# Minibinder contacts on a gamma-glutamylcyclotransferase family protein

An arginine stands out on one helix of the target, a gamma-glutamylcyclotransferase family protein from Desulfotomaculaceae. The starting binder, a 94-residue miniprotein, surrounds it with backbone hydrogen bonds and charged side chains. The rest of the site mixes tyrosines, leucines and a tryptophan with polar and charged residues. All structures and binding changes described here are computational predictions, not experimental observations.

Target sequence, possibly one domain of the protein: MNAKGRGKGYELVFVYGTLLSGHRNNYYLKNSKFVSIGKVKGLALYDVTESYPGVVQEENSTVIGEVYEVNSTTLKLLDRLESNGYLYRREKFSVMIKGAAVVEAWTYLWLRPVTGAMVPLDKQPWRKVESRCS

Starting binder: MTRAERKAAAKLAAEDPDAFAEKYYGGITEAEEEAYYAENGGPEELDPEELRARIEILALVLGKDPKPGEPSSPEDRALVIRLRELVAKLRKLQ

In silico complex, binder last:
Amino acid sequence: MNAKGRGKGYELVFVYGTLLSGHRNNYYLKNSKFVSIGKVKGLALYDVTESYPGVVQEENSTVIGEVYEVNSTTLKLLDRLESNGYLYRREKFSVMIKGAAVVEAWTYLWLRPVTGAMVPLDKQPWRKVESRCS
Amino acid sequence: MTRAERKAAAKLAAEDPDAFAEKYYGGITEAEEEAYYAENGGPEELDPEELRARIEILALVLGKDPKPGEPSSPEDRALVIRLRELVAKLRKLQ
């Protein structure tokens, strides 16, 4: 009844790029709980550089990533890492996770013009451009 | 600006962000830096590969959309401050 496993100060974050499992920035989530693989409809994934992705709102597109439960300290670290409000901005999105459940999670949207290639769904979760070798 | 001028601006931003800030943003004041770090400061550990990747994305963003002849936005000025910070951190590791 009382879901006390979810204490004050915890937030959910959906990550889709360098913060994913197996990427070097996943280190910033080392004290955070992995919740599930997830999908967000209405977002498109782009390579904004060869080493860095971003998502923007785009109908009929989907982004695959991971959901983590983070504390307030970690959320502040991620905000700094992503230059929240300047380069990216976090906004809440509905994320479909395993078992067809839906959660609300923070997602970092790219704020600048998109100049790189779109990453199609069959090439997600994101990897660096060189590792996709197309 | 032409494509060539944007490429040169991005190159300058990555190589010499202080000169870049002076040329395209009239420099950055100490008060601006203090305000930025009051809001955005804190512990941060980035290895050289991540530093280079972040410098690249900031230089690209700032070099492709400098707005000479218009007032600088607070958001762009914040990114210039961030760029200077990252380049300084990378230089200390080399």
């Amino acid at each position: 009844m009382n879901a006390k496993g979810r204490g004050k100060g915890y937030e959910l974050v959906f990550v889709y790029g360098t913060l994913l499992s197996g990427h070097r920035n996943n280190y910033y989530l080392k004290n955070s709980k992995f919740v599930s693989i997830g999908k967000v409809k209405g977002l498109a994934l782009y390579d904004v550089t060869e080493s860095y992705p971003g998502v923007v709102q785009e109908e009929n597109s989907t982004v695959i990533g991971e959901v983590y439960e983070v504390n307030s300290t970690t959320l502040k670290l991620l905000d700094r890492l992503e230059s929240n409000g300047y380069l990216y901005r976090r906004e809440k999105f509905s994320v479909m996770i395993k078992g067809a459940a839906v959660v609300e999670a923070w997602t970092y949207l790219w704020l600048r013009p998109v100049t790189g290639a779109m990453v199609p769904l069959d090439k997600q979760p994101w990897r660096k451009v060189e590792s996709r070798c197309s | 600006m032409t494509r060539a001028e944007r490429k040169a601006a991005a190159k300058l931003a990555a190589e010499d962000p202080d000169a870049f800030a002076e040329k395209y943003y009239g420099g950055i004041t100490e008060a601006e830096e203090e305000a930025y770090y009051a809001e955005n400061g804190g512990p941060e550990e980035l290895d050289p590969e991540e530093l280079r990747a972040r410098i690249e994305i900031l230089a690209l963003v700032l070099g492709k959309d400098p707005k000479p002849g218009e007032p600088s936005s607070p958001e762009d000025r914040a990114l210039v401050i961030r760029l200077r910070e990252l380049v300084a951190k990378l230089r200390k590791l080399q």

The arginine is target R80, and it meets the end of binder helix 3, the following loop and part of helix 5. Helix 4 runs across the site, from target R24 past Y52 and L87 to T115, while helix 5 also covers target Y86 and reaches R112. Each design makes one substitution in the current lead, which at first is the starting binder.

## The binder's loop and helix 4

Against the target, the L46→A form is predicted to perform on a par with the current lead. In the binder's loop, L46 rests against target Y28. Alanine gives up that contact, and the backbone hydrogen bond from binder E45 to Y28 also goes, while binder E50 gains packing against target L81. Either the changes offset each other or the Y28 contacts contribute little. Leucine stays.

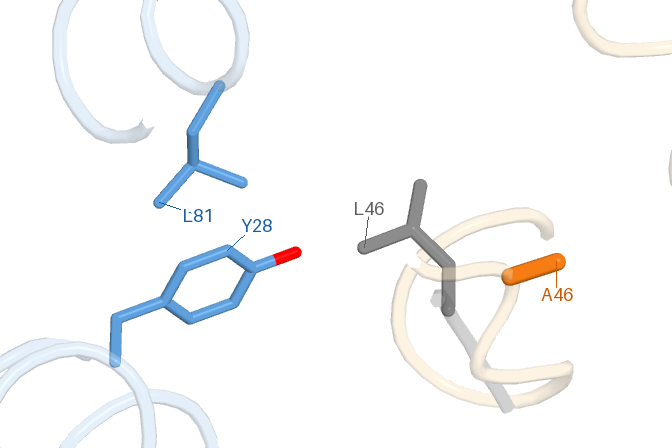
L46→A near target Y28 and L81, with the old side chain in gray, the new one in orange and target residues in blue. Each close-up shows one of several predicted models, with close polar atoms joined by dashes; only those that persist from model to model count as bonds in the text.

Adding G41→M to the binder should leave binding about the same. This loop glycine only grazes target R80, and methionine does no more. A larger hydrophobic side chain seems to offer nothing where it finds no surface to cover, and the substitution is not kept.

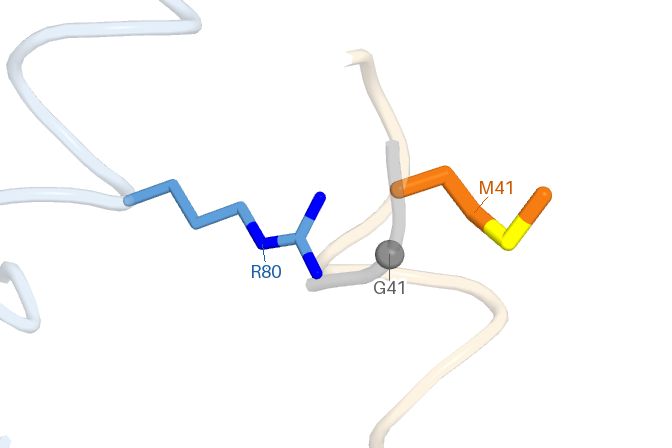
G41→M beside target R80.

With D65→S, predicted binding improves. The aspartate on helix 4 has no stable contact with the target. Serine brushes target R112, and the neighbouring binder K64 gains a hydrogen bond to target T115. Losing a negative charge near an arginine might seem unhelpful, but this aspartate forms no salt bridge, and a small neutral side chain may let this part of the helix settle more closely. The design becomes the current lead.

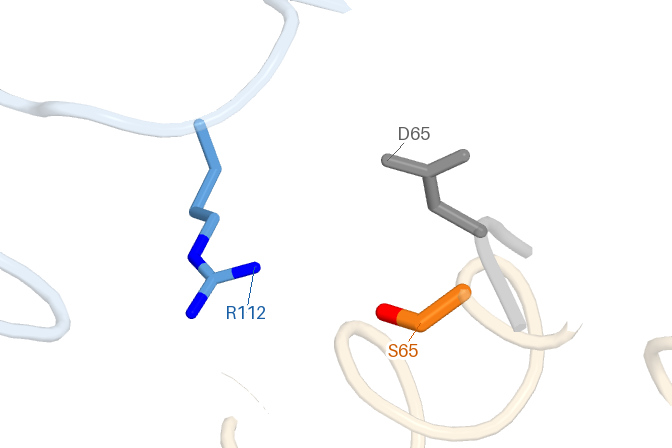
D65→S beside target R112.

The L51→I form is expected to bind about as well as the current lead. Neither side chain at this helix 4 position makes lasting contact with the target. Binder L46 loses its packing on target Y28 and binder K64 its hydrogen bond to target T115, yet these losses carry no evident cost here. Leucine is retained.

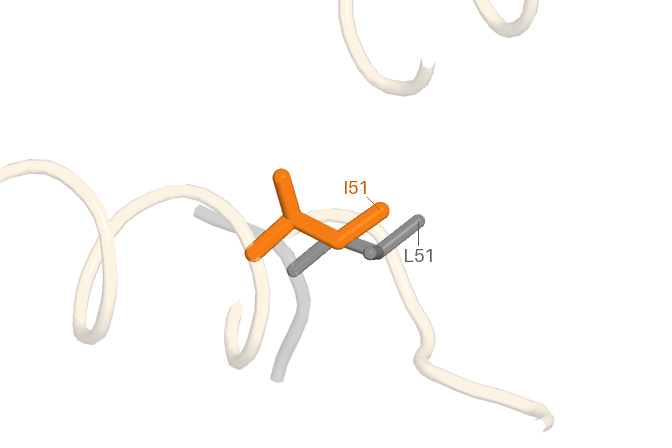
L51→I, with no target residue close enough to be drawn.

## Around target Y86 and R24

Introducing Y36→R should make binding weaker. The tyrosine on helix 3 has no persistent target contact, whereas arginine packs against target Y86 and hydrogen-bonds to it. Binder I57 also gains contact with target V48, but binder N40 loses its own hydrogen bond to Y86. One reading is that the tyrosine supports the binder's local structure, and that the new contacts cannot replace this support. Tyrosine stays.

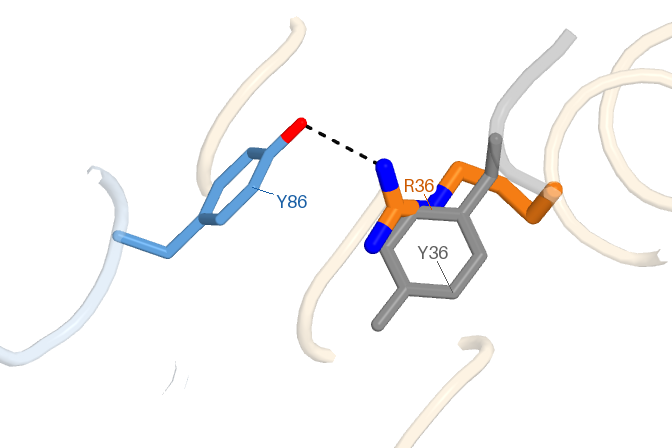
Y36→R beside target Y86.

As for E50→D, modelled binding is essentially unaffected. On helix 4, the glutamate forms a salt bridge with target R24, hydrogen-bonds to target N25 and Y52, and lies against N25. The shorter aspartate keeps the salt bridge and trades the other contacts for a hydrogen bond to target Y28. The charge pair may therefore matter more than the choice of hydrogen-bond partner. The current lead keeps its glutamate.

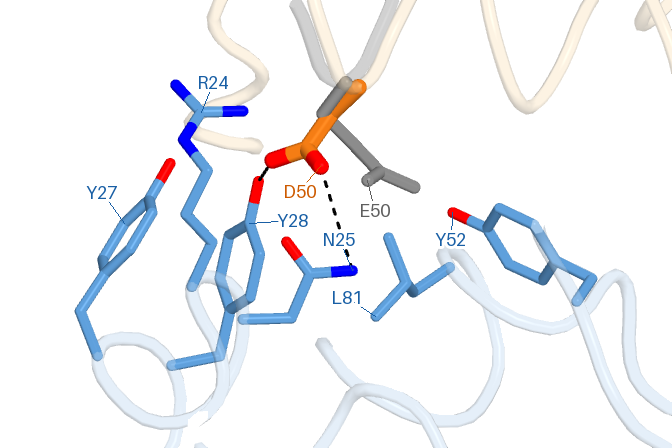
E50→D among target R24, N25, Y27, Y28, Y52 and L81.

The E39→H design is predicted to match the current lead. The glutamate on helix 3 makes only glancing contact with target Y86, and histidine has no consistent contact at all. With so little at stake, the position appears to tolerate a change in both shape and charge. The substitution is not carried forward.

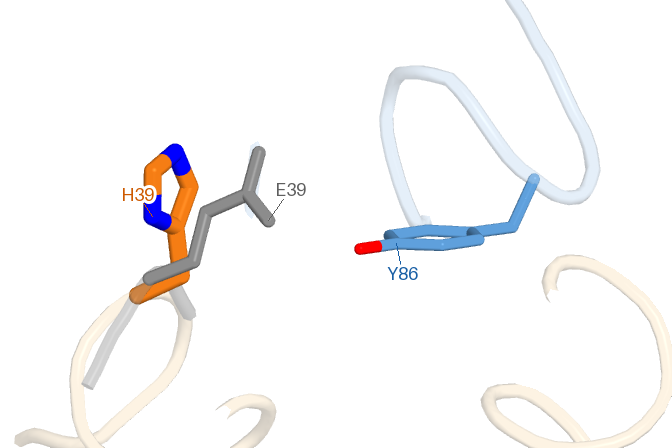
E39→H near target Y86.

## Helix 4 against target Y52

Placing A53→W in the binder should make binding much weaker. Alanine on helix 4 sits against target Y52. Tryptophan extends that contact to target R24 and S51, but the adjacent binder R54 loses its salt bridge with target E82. The helix probably passes too close to the target to accommodate an indole ring without disturbing its neighbours, so touching more residues need not mean a better fit. The substitution is discarded.

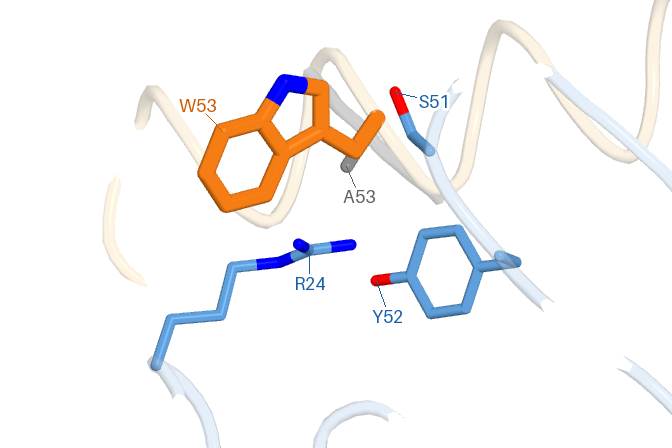
A53→W against target R24, S51 and Y52.

With R54→V, predicted binding suffers greatly. This helix 4 arginine uses its whole length: it packs against target Y52 and L81, hydrogen-bonds to Y52 and to the L81 backbone, and pairs with E82. Valine, short and nonpolar, only skims Y52 and L81. The losses spread to the salt bridge between binder E50 and target R24 and to the packing of binder I57 on target W110. Arginine seems to anchor the helix through reach and charge together, and it stays.

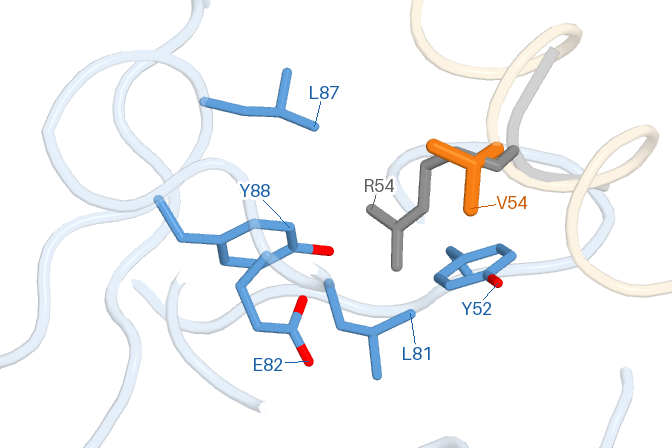
R54→V among target Y52, L81, E82, L87 and Y88.

## Charged residues facing target R112, R80 and T115

The D76→Q form is predicted to perform far worse than the current lead. From helix 5, aspartate forms a salt bridge with target R112. Glutamine is polar but uncharged and holds no contact with the target, and the hydrogen bond from binder K64 to target T115 disappears as well. The size of the loss suggests that the charge pair secures this side of the interface. Aspartate is retained.

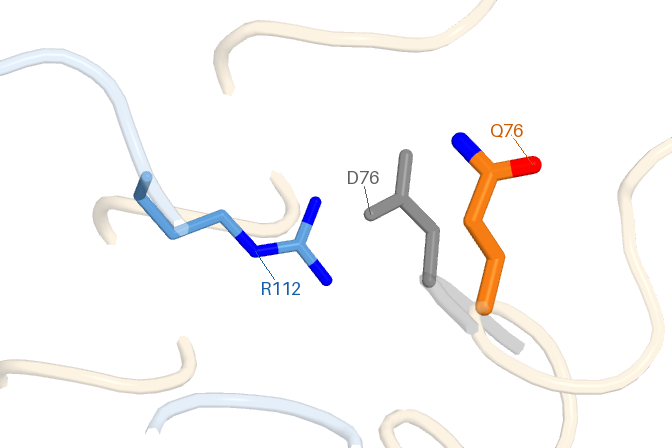
D76→Q beside target R112.

Adding R82→W should weaken binding. Binder R82, on helix 5, lies close to the like charge of target R80, but it also hydrogen-bonds to that residue's backbone. Tryptophan removes both features and packs against target S83, while binder I57 gains contact with target V48. The binder's loop loosens, losing backbone hydrogen bonds from G42 to target R80 and from E45 to target Y28, along with the packing of L46 on Y28. The arginine's hydrogen bond may be worth its repulsion, or tryptophan may simply be too bulky. The current lead is unchanged.

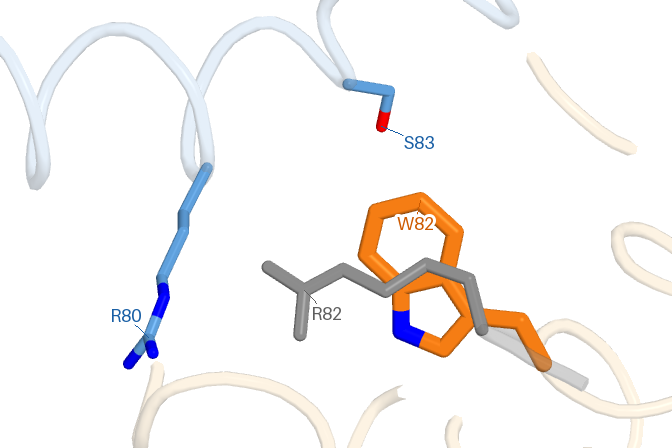
R82→W near target R80 and S83.

In the case of K64→E, computed binding suffers. Lysine on helix 4 hydrogen-bonds to target T115, and glutamate makes no stable contact. That bond also vanishes with L51→I at no apparent cost, so its loss is an incomplete explanation, and the reversed charge may contribute. Lysine stays.

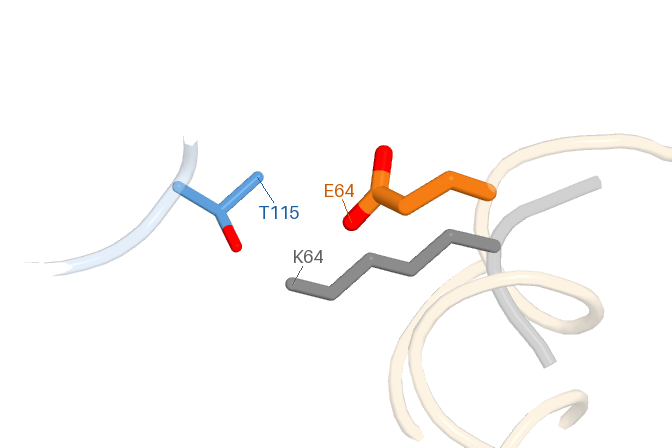
K64→E near target T115.

## The surface from target T49 to Y86

The I57→Q form is predicted to perform far better than the current lead. Isoleucine on helix 4 packs against target T49, Y52, L87 and W110. Glutamine keeps the packing on T49 and Y52 and adds a hydrogen bond to T49, although binder R54 loses a hydrogen bond to Y52. The pocket looks hydrophobic, but threonine and tyrosine carry hydroxyl groups, and an amide on a flexible chain may suit this mixed surface better than a branched hydrocarbon. This design becomes the current lead, carrying D65→S with it.

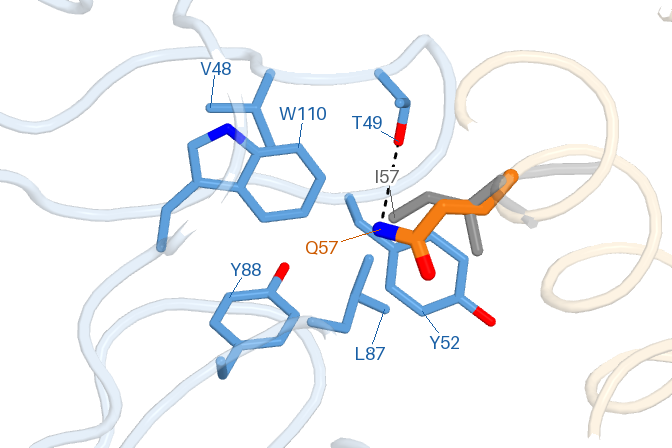
I57→Q among target V48, T49, Y52, L87, Y88 and W110.

Introducing A53→G should make binding tighter. Removing the methyl group reduces the packing on target Y52 to a light touch. Binder R54 loses its hydrogen bond to the backbone of target L81, while binder P43 gains a backbone hydrogen bond to target R80. Glycine usually destabilises a helix, but together with the tryptophan result, this gain suggests that space matters most here and that a smaller residue lets helix 4 seat more comfortably. The substitution joins the current lead.

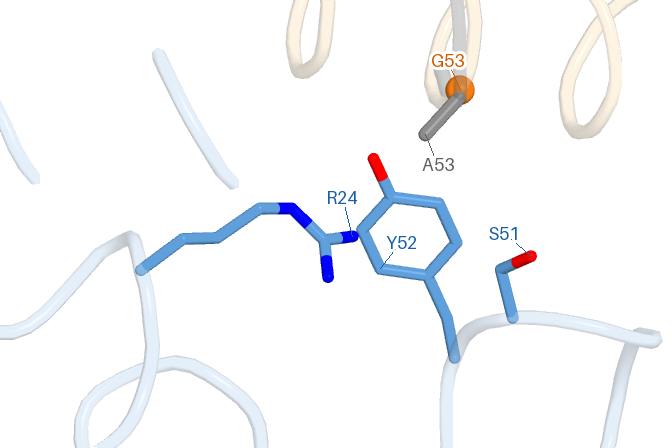
A53→G near target R24, S51 and Y52.

With L79→D, predicted binding falls sharply. Leucine on helix 5 lies against target Y86 and L87. The aspartate design yields no reliable bound arrangement, so its contacts cannot be described. A likely cause is that a carboxylate is costly to bury against an aromatic ring and a leucine, and it also removes hydrophobic packing. Leucine is kept.

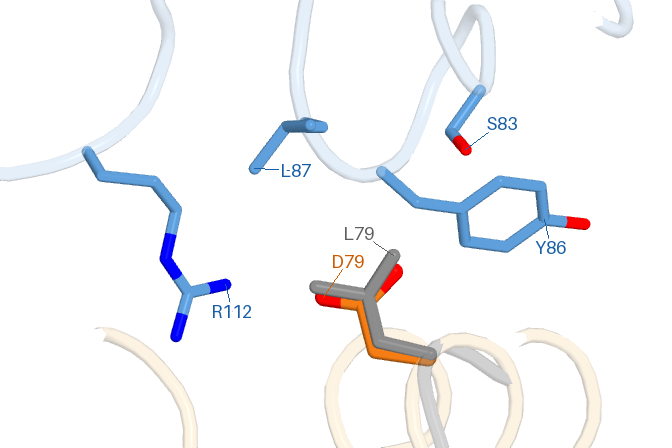
L79→D, with the variant laid onto the earlier design's pose, near target S83, Y86, L87 and R112.

The Y36→G form is expected to perform far worse than the current lead. The tyrosine now just reaches target Y86, and glycine loses even that. More tellingly, binder N40 loses its hydrogen bonds to target Y86 and R80, and binder P43 its backbone bond to R80. Both arginine and glycine at position 36 break the link from N40 to Y86, which suggests that tyrosine holds the end of helix 3 in position. Glycine's flexibility may compound the loss. Tyrosine stays.

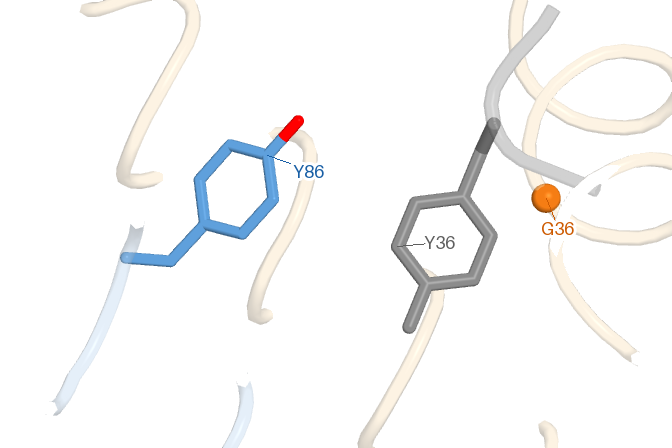
Y36→G near target Y86.

## What the target asks of a binder

The best design combines D65→S, I57→Q and A53→G. It is predicted to bind far better than the starting binder, with a confidently modelled interface.

Final binder: MTRAERKAAAKLAAEDPDAFAEKYYGGITEAEEEAYYAENGGPEELDPEELRGRIEQLALVLGKSPKPGEPSSPEDRALVIRLRELVAKLRKLQ

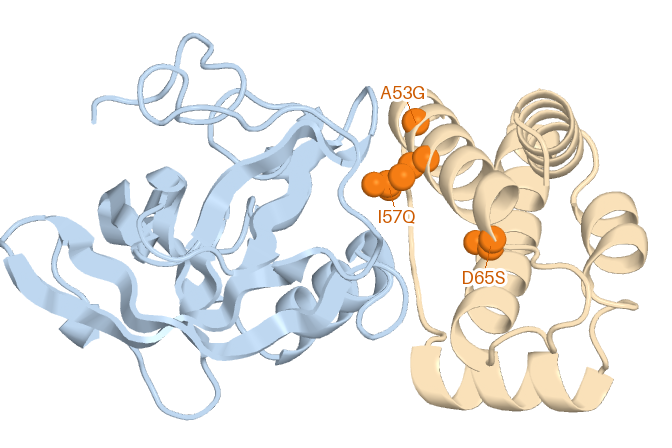
The final complex, with the target in pale blue, the binder in pale orange and the side chains that differ from the start as orange spheres.

The predictions favor a long, positively charged side chain at binder position 54, lying against target Y52 and L81 and pairing with E82. They also favor an acid at 76 for target R112 and a hydrophobic residue at 79 against target Y86 and L87. Binder L58, V61, E75 and A78 add to the packing on this Y86 and L87 surface, though none is tested by substitution.

Along helix 4, the preferences are glycine at 53, glutamine at 57, lysine over glutamate at 64, and serine at 65, which hydrogen-bonds to target R112 in the final complex. There Q57 packs against target T49, Y52 and L87 without its earlier hydrogen bond, so that bond may not be the whole reason for its advantage. Either acid serves at 50, opposite target R24. Around target R80, the predictions favor keeping binder R82 and the Y36 that appears to support the backbone hydrogen bonds nearby, while positions 39, 41, 46 and 51 tolerate the changes tried.

The changes to avoid are bulk at 53 or 82, a short nonpolar residue at 54, loss of the charge at 76, an acid at 64 or 79, and replacing Y36 merely because it makes little direct contact with the target.